The target is a DUF5071 domain-containing protein from Bacteroidota, and the sequence used here may be just one domain of it.

Target sequence: MQPQLPKHKGDLEAIADLKNYSYEQVKPIVPELLTWLQDLNWPVAGPIALYLQSIAKHITDDIIAILRGQDEVWKYWLVLVFGTNATAPIDPKLLAEFKRIATQPTKAEIAEETQELALEVIKKTKT

The binder is a 113-residue nanobody, numbered sequentially rather than by an antibody scheme.

Starting design: DVQLQASGGGSVQAGGSLRLSCVASQNVFNLGVMGWYRQVPGSQRERVALIFNFGTNYAGSVEGRFTISRDNAKNSIYLQMNNLKPEDSAVYYCRAGLRNAYWGQGTQVTVSS

Backbone model:
């Protein structure tokens, strides 16, 4: 049985079993799963975010690629999902990227308040 | 164009409770995130609580004491503030959206010891 991608924003049926798949089973579709976090108001985004949190240690490089890109809203949501609201210890490589956003933000990262979220990540890991 | 109206501030003794309301002129829940922020004069505005479709987020200083909620039918979000402390004294602002966010006018909360 292979994991499915949603066909549209509301396609909860396609991803109903997503939580039951291992990273190895979803590995080929991880980049596309991450695209569904571009707007967390989409019905499928919440369940996908919760699942991706459970495999976060395996997808660090995929997350970092987005954090270094130019889609500022997507970046905000990824810092919130994988940083501020992380459910497990954050991979050191990903934490370093959050530290870069917190201490050396771009103008866009300040304007979207992504820096503020990253500062909270750093505060939580020191205390 | 969205207008936000915050209300419910006031003065209360330490340990007391207040409930803030923020009413939007139209449905704002498709703008991504809504929330409450606060500011003390001379300091940066700080995040208090966020609400979105799959959950909430609280600043550590208020977690367990404050609860954010929403009522979609009334285009409103709320902040229930319990066990208030003097350090919670600030002007509280509601916010809708991420990029080009809409801000309400502030409502003053004053907690006396």
């Amino acid at each position: 049985m292979q994991p499915q991608l949603p066909k549209h924003k509301g396609d909860l049926e396609a991803i109903a079993d997503l939580k039951n798949y291992s990273y190895e089973q979803v590995k080929p579709i991880v980049p596309e799963l991450l695209t569904w976090l571009q707007d967390l108001n989409w019905p499928v985004a919440g369940p996908i975010a919760l699942y991706l949190q459970s495999i976060a240690k395996h997808i660090t490089d995929d997350i970092i690629a987005i954090l270094r890109g130019q889609d500022e809203v997507w970046k905000y949501w990824l810092v919130l999902v994988f940083g501020t609201n992380a459910t497990a210890p954050i991979d050191p490589k990903l934490l370093a990227e959050f530290k870069r956003i917190a201490t050396q933000p771009t103008k866009a990262e300040i304007a979207e308040e992504t820096q503020e979220l990253a500062l909270e990540v750093i505060k939580k890991t020191k205390t | 164009d969205v207008q936000l109206q915050a209300s419910g501030g006031g003065s209360v003794q330490a340990g007391g409770s207040l409930r803030l309301s923020c009413v939007a002129s139209q449905n704002v829940f498709n703008l991504g995130v809504m929330g409450w922020y606060r500011q003390v004069p001379g300091s940066q505005r700080e995040r208090v609580a966020l609400i979105f479709n799959f959950g909430t987020n609280y600043a550590g200083s208020v977690e367990g004491r404050f609860t954010i909620s929403r009522d979609n039918a009334k285009n409103s979000i709320y902040l229930q503030m319990n066990n208030l402390k003097p350090e919670d004294s600030a002007v509280y602002y509601c916010r809708a959206g991420l990029r080009n966010a809409y801000w309400g006018q502030g409502t003053q909360v004053t907690v006396s010891s």

The site is mostly helical. The target's Leu40, Tyr76, Trp77 and Leu80 offer a hydrophobic surface, accompanied by polar Asn41 and Asn85 and several acidic side chains. Every structure and outcome here reflects a computed view of the interface, not a laboratory measurement.

The first candidate combines Phe29→Pro in CDR1 with Arg95→Tyr and Leu98→Met in CDR3. Phe29 grazes the target's Asn41, Arg95 forms a salt bridge with its Glu113, and Leu98 rests on its Val73 and Tyr76. The predicted outcome is a large loss. No reliable pose emerges, so although the missing salt bridge is a suspect, no single swap can be blamed.

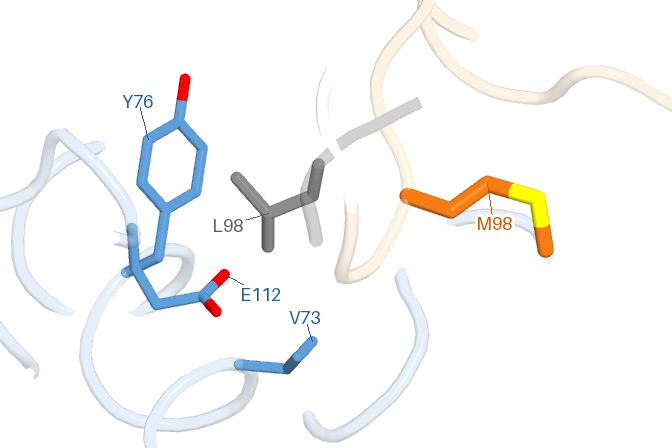
Leu98→Met is laid onto the earlier pose, with the old side chain gray, the new one orange, and target Val73, Tyr76 and Glu112 blue. Only one of the repeated predictions is pictured each time, with dashes for its possible hydrogen bonds; the description keeps to bonds found in a majority of the models.

Leu31→Met changes a CDR1 residue that only brushes the target's Asn41. The swap is expected to leave an equally good binder. Methionine makes the same glancing contact, and although framework Arg47 picks up the target's Leu117, the starting design stays.

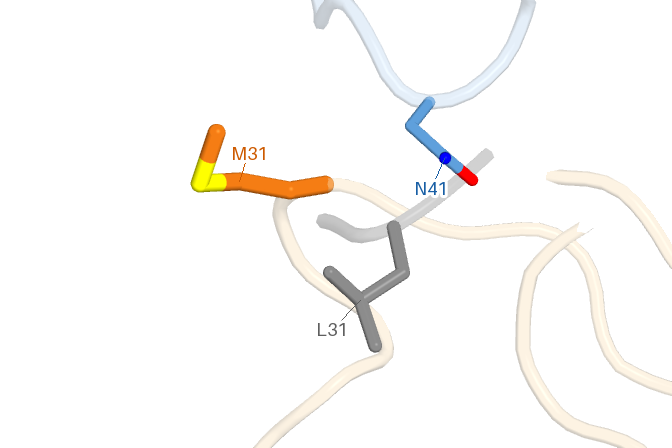
Leu31→Met is shown by target Asn41, with the old binder laid onto the new pose.

Thr56→Ile alters a CDR2 residue in light contact with the target's Asn85. Bearing it, the nanobody binds with about the same predicted strength, and the swap is not kept. Isoleucine also just skims Asn85, probably burying little of its extra hydrophobic surface.

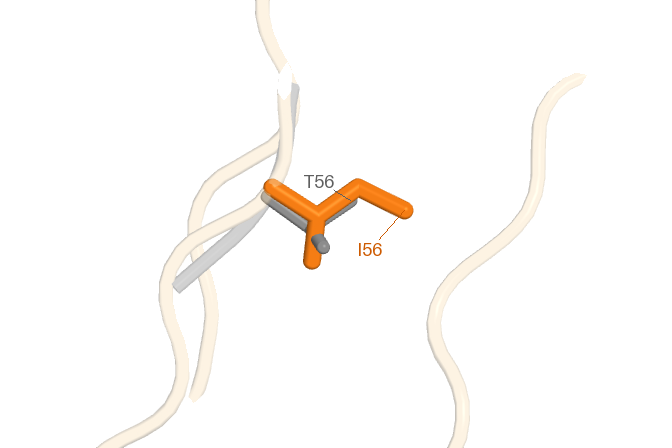
Thr56→Ile is shown with no target residue close enough to draw.

Asn53→Phe replaces a CDR2 residue that lies against the target's Asn41. This variant is predicted to bind worse and has no dependable pose. The ring may be too bulky for the space beside that target loop.

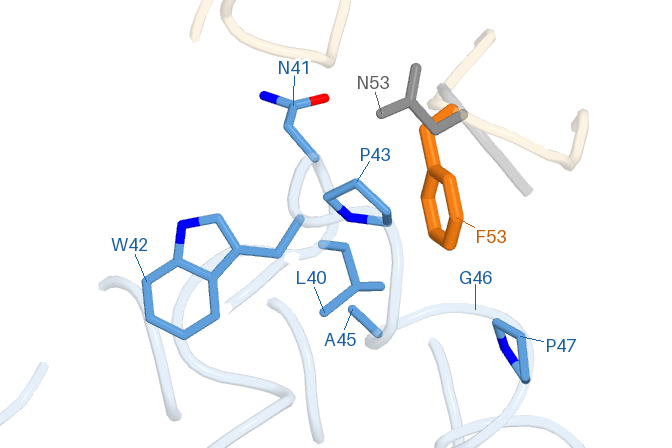
Asn53→Phe is laid onto the earlier pose among target Leu40, Asn41, Pro43 and Gly46.

Asn53→Leu gives the same neighbor of target Asn41 a nonpolar side chain of similar size. In its presence, modelled binding appears diminished. Again the pose is unsettled, which suggests that hydrophobicity here may be a problem as well as bulk.

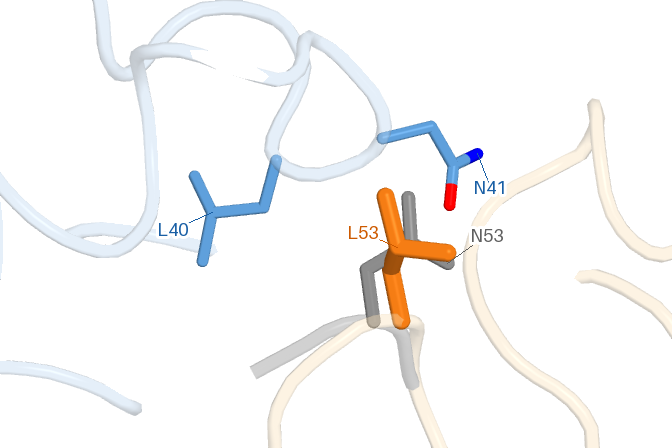
Asn53→Leu is laid onto the earlier pose beside target Leu40 and Asn41.

Val33→Leu, still on the starting design, lengthens a CDR1 side chain that sits on the target's Trp77. In the prediction it looks like an improvement, and it becomes the best design so far. Leucine keeps Trp77 and reaches the adjacent Tyr76, plausibly covering the aromatic patch better, while the binder's Arg47 gains target Leu117.

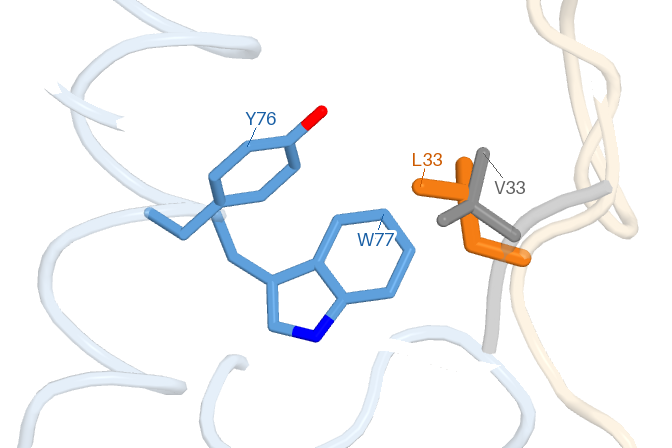
Val33→Leu is shown with target Tyr76 and Trp77.

The next candidate pairs Leu31→Gln with Asn53→Ser. Both old residues now lightly touch the target's Asn41, and Asn53 also skims its Leu40. The computed outcome is an improvement, and both swaps carry forward. Gln31 still grazes Asn41, while Ser53 brushes target Gly46. The binder's Leu33 loses Tyr76, but its Arg99 gains a salt bridge to target Asp71. A small polar residue at 53 may let the loops settle, though neither swap is tested alone.

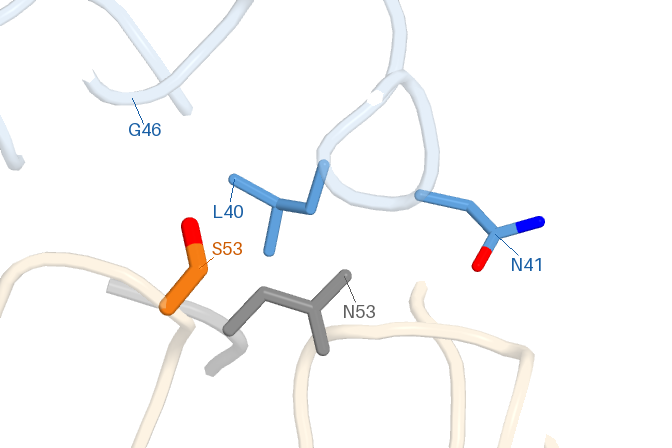
Asn53→Ser is shown with target Leu40, Asn41 and Gly46.

Leu33→Ala and Phe54→Trp come together. Leu33 lies on the target's Trp77, and Phe54, in CDR2, nestles among its Leu40, Gly46, Ala49 and Leu50. The pair is expected to leave a weaker binder. Ala33 still meets Trp77 and Trp54 adds target Val81, but the binder's Leu50 and Leu98 lose target Leu80 and Val73, respectively. Redistributing bulk may shift the nanobody, and either swap could be responsible.

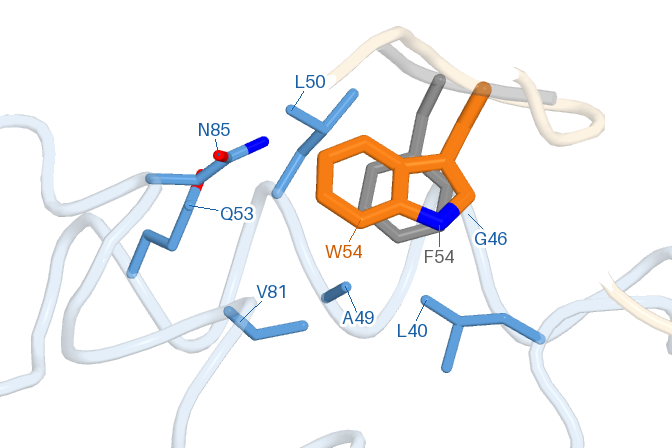
Phe54→Trp is shown among target Leu40, Gly46, Ala49, Leu50 and Val81.

Leu98→Ala trims the CDR3 residue lying across the target's Val73, Tyr76 and Trp77. With this swap the nanobody is predicted to bind more strongly, making it the best design so far. Alanine keeps Trp77 and now meets target Asp39 and Leu40, while the binder's Leu33 gains a backbone hydrogen bond to Asn41. The smaller side chain probably lets the binder draw closer to that target loop.

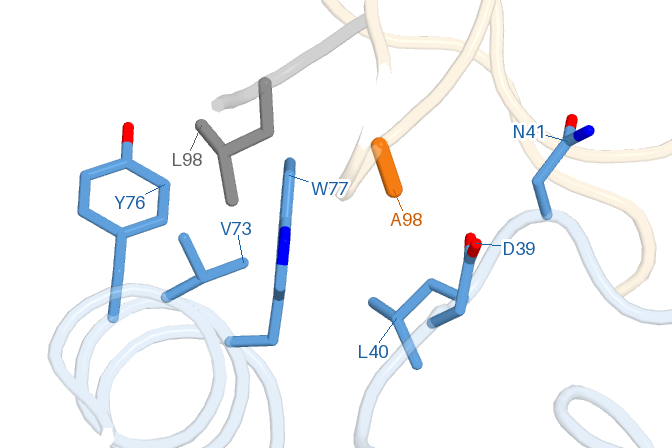
Leu98→Ala is shown with target Asp39, Leu40, Val73, Tyr76 and Trp77.

Val28→Ile changes a CDR1 residue with no consistent target contact. This variant is modelled as binding better, and it is kept. Isoleucine makes no consistent contact either, so the contacts do not explain the gain.

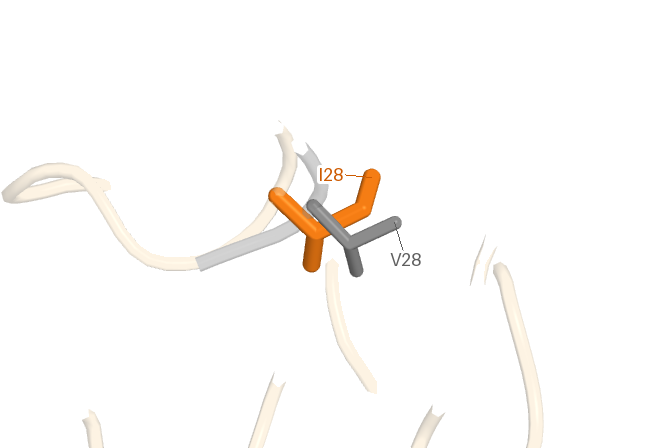
Val28→Ile is shown with no target residue near enough to draw.

Phe54→His replaces the ring that now sits against the target's Gly46, Ala49 and Leu50. With histidine present, predicted binding is sharply diminished. The new ring rests only on target Pro47, and the binder's Ala98 loses Leu40. A smaller, more polar ring seems poorly suited to this nonpolar patch.

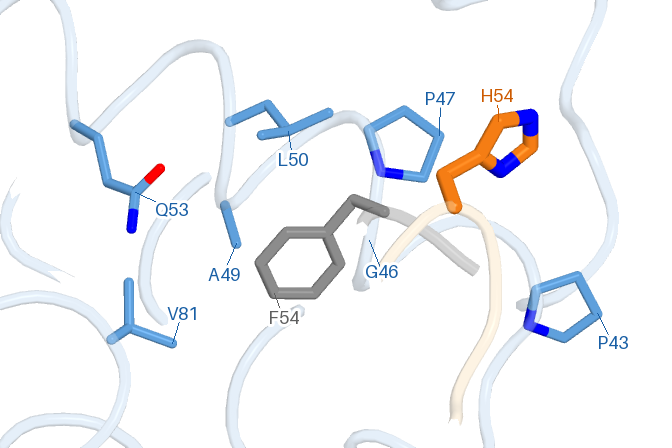
Phe54→His is shown with target Gly46, Pro47, Ala49 and Leu50.

Another candidate joins Asn57→Arg with Ala98→Tyr. Asn57, in CDR2, leans on the target's Leu80 and hydrogen-bonds to its Thr84 and Asn85, while Ala98 meets its Asp39, Leu40 and Trp77. As computed, this looks like a long step backward, with no trustworthy pose. Arginine could break those hydrogen bonds and tyrosine could crowd CDR3, but their effects cannot be separated.

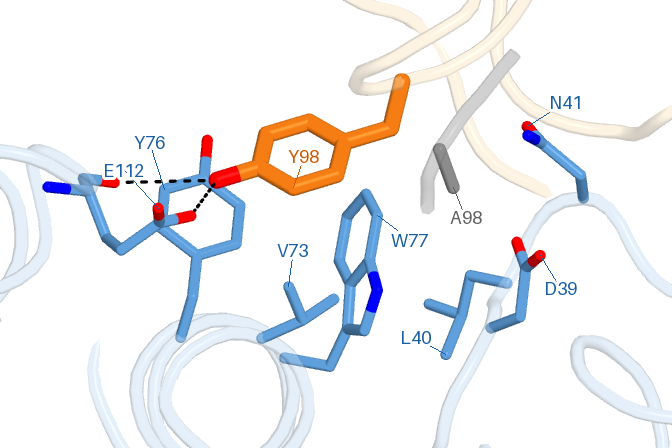
Ala98→Tyr is shown with target Asp39, Leu40, Tyr76 and Trp77.

Phe29→Tyr, Gln31→Met and Phe52→Met are tried together. Neither CDR1 residue holds a steady contact, while Phe52, in CDR2, rests on the target's Leu80. The predicted outcome is an improvement, and all three enter the best design so far. Tyr29 still has no steady partner, Met31 brushes target Asn41, and Met52 keeps Leu80. The backbone of the binder's Gly32 gains hydrogen bonds to Asn41, and its Phe54 regains Leu40. The loops may seat better, though no one swap can claim the credit.

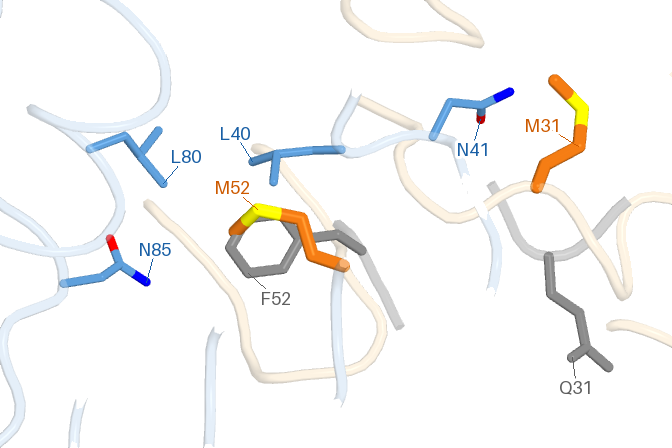
Phe52→Met and Gln31→Met are shown with target Leu40, Asn41, Leu80 and Asn85.

Met31→Ile and Ser53→Lys alter two light contacts, the first with the target's Asn41 and the second with its Gly46 and Pro47. These swaps are expected to leave a much weaker binder. Lys53 presses on Gly46, which the binder's Phe54 loses, and Leu33 gives up its backbone hydrogen bond to target Asn41. Crowding at 53 would fit the earlier candidates, although branched Ile31 may contribute.

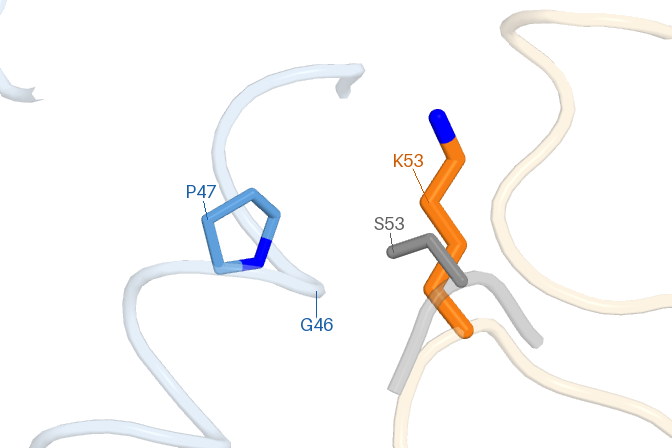
Ser53→Lys is shown beside target Gly46 and Pro47.

Met31→Asn puts a polar group where methionine grazes the target's Asn41. Bearing it, the nanobody has essentially unchanged predicted affinity, so Met31 stays. Asn31 has no lasting contact, and the binder's Gly32 loses its bonds to Asn41 while its Tyr29 gains target Pro43. These changes may offset each other.

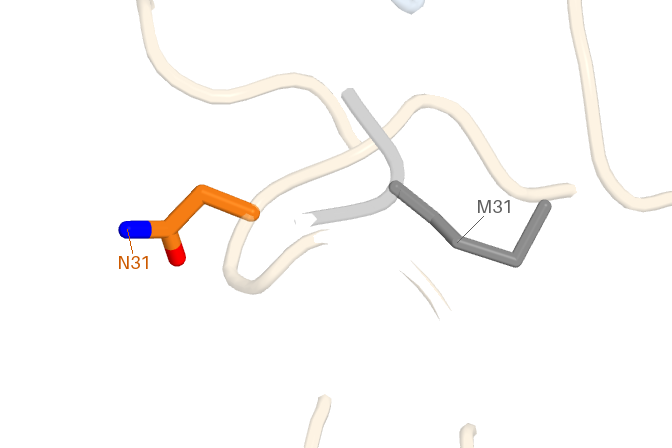
Met31→Asn is shown with the old binder laid onto the new pose and no target residue close enough to draw.

Arg99→Gln changes a CDR3 residue that forms a salt bridge with the target's Asp71, hydrogen-bonds with its Gln38 and Asp39, and lies against its Val73. This variant is predicted to bind far worse. Glutamine only skims Gln38, Asp39 and Val73, and the binder's Leu50 and Arg95 lose target Trp77. Arginine's charge and reach probably help hold the wider interface in place.

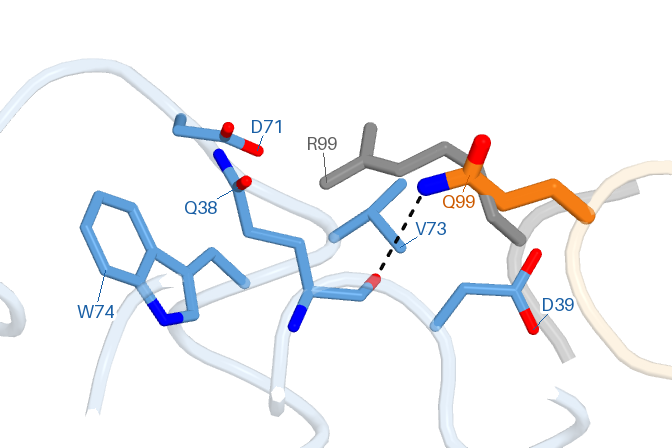
Arg99→Gln is shown with target Gln38, Asp39, Asp71, Val73 and Trp74.

The best design overall carries Val28→Ile, Phe29→Tyr, Leu31→Met, Val33→Leu, Phe52→Met, Asn53→Ser and Leu98→Ala. It is predicted to bind far better than the start, with a confidently modelled interface.

Final design: DVQLQASGGGSVQAGGSLRLSCVASQNIYNMGLMGWYRQVPGSQRERVALIMSFGTNYAGSVEGRFTISRDNAKNSIYLQMNNLKPEDSAVYYCRAGARNAYWGQGTQVTVSS

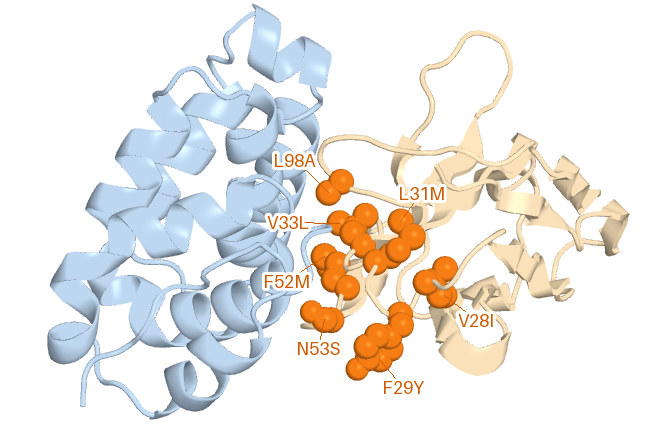
The final complex shows the target in pale blue and the binder in pale orange, with side chains that differ from the start as orange spheres.

The predictions favor a binder that covers the target's hydrophobic surface with well-sized side chains. That means leucine at 33 and a small alanine at 98 against Leu40 and Trp77, and phenylalanine at 54 against Leu40, Gly46, Ala49 and Val81. The binder's Leu50 and Arg95 add to the cover of Trp77, and its Met52 lies on Leu80.

Among polar contacts, the best-supported preference is for arginine at 99, reaching the target's Asp71, Gln38 and Asp39. The favored design also pairs its Asn57 with target Thr84 and Asn85, its Arg47 with Glu120, and its CDR1 backbone with Asn41. Binder position 31 tolerates leucine, methionine or asparagine, whereas 53 appears to suit something small and polar. The predictions argue against hydrophobic residues at 53, histidine at 54 and glutamine at 99, and, less certainly because other swaps came along, against lysine at 53 or a large ring at 98.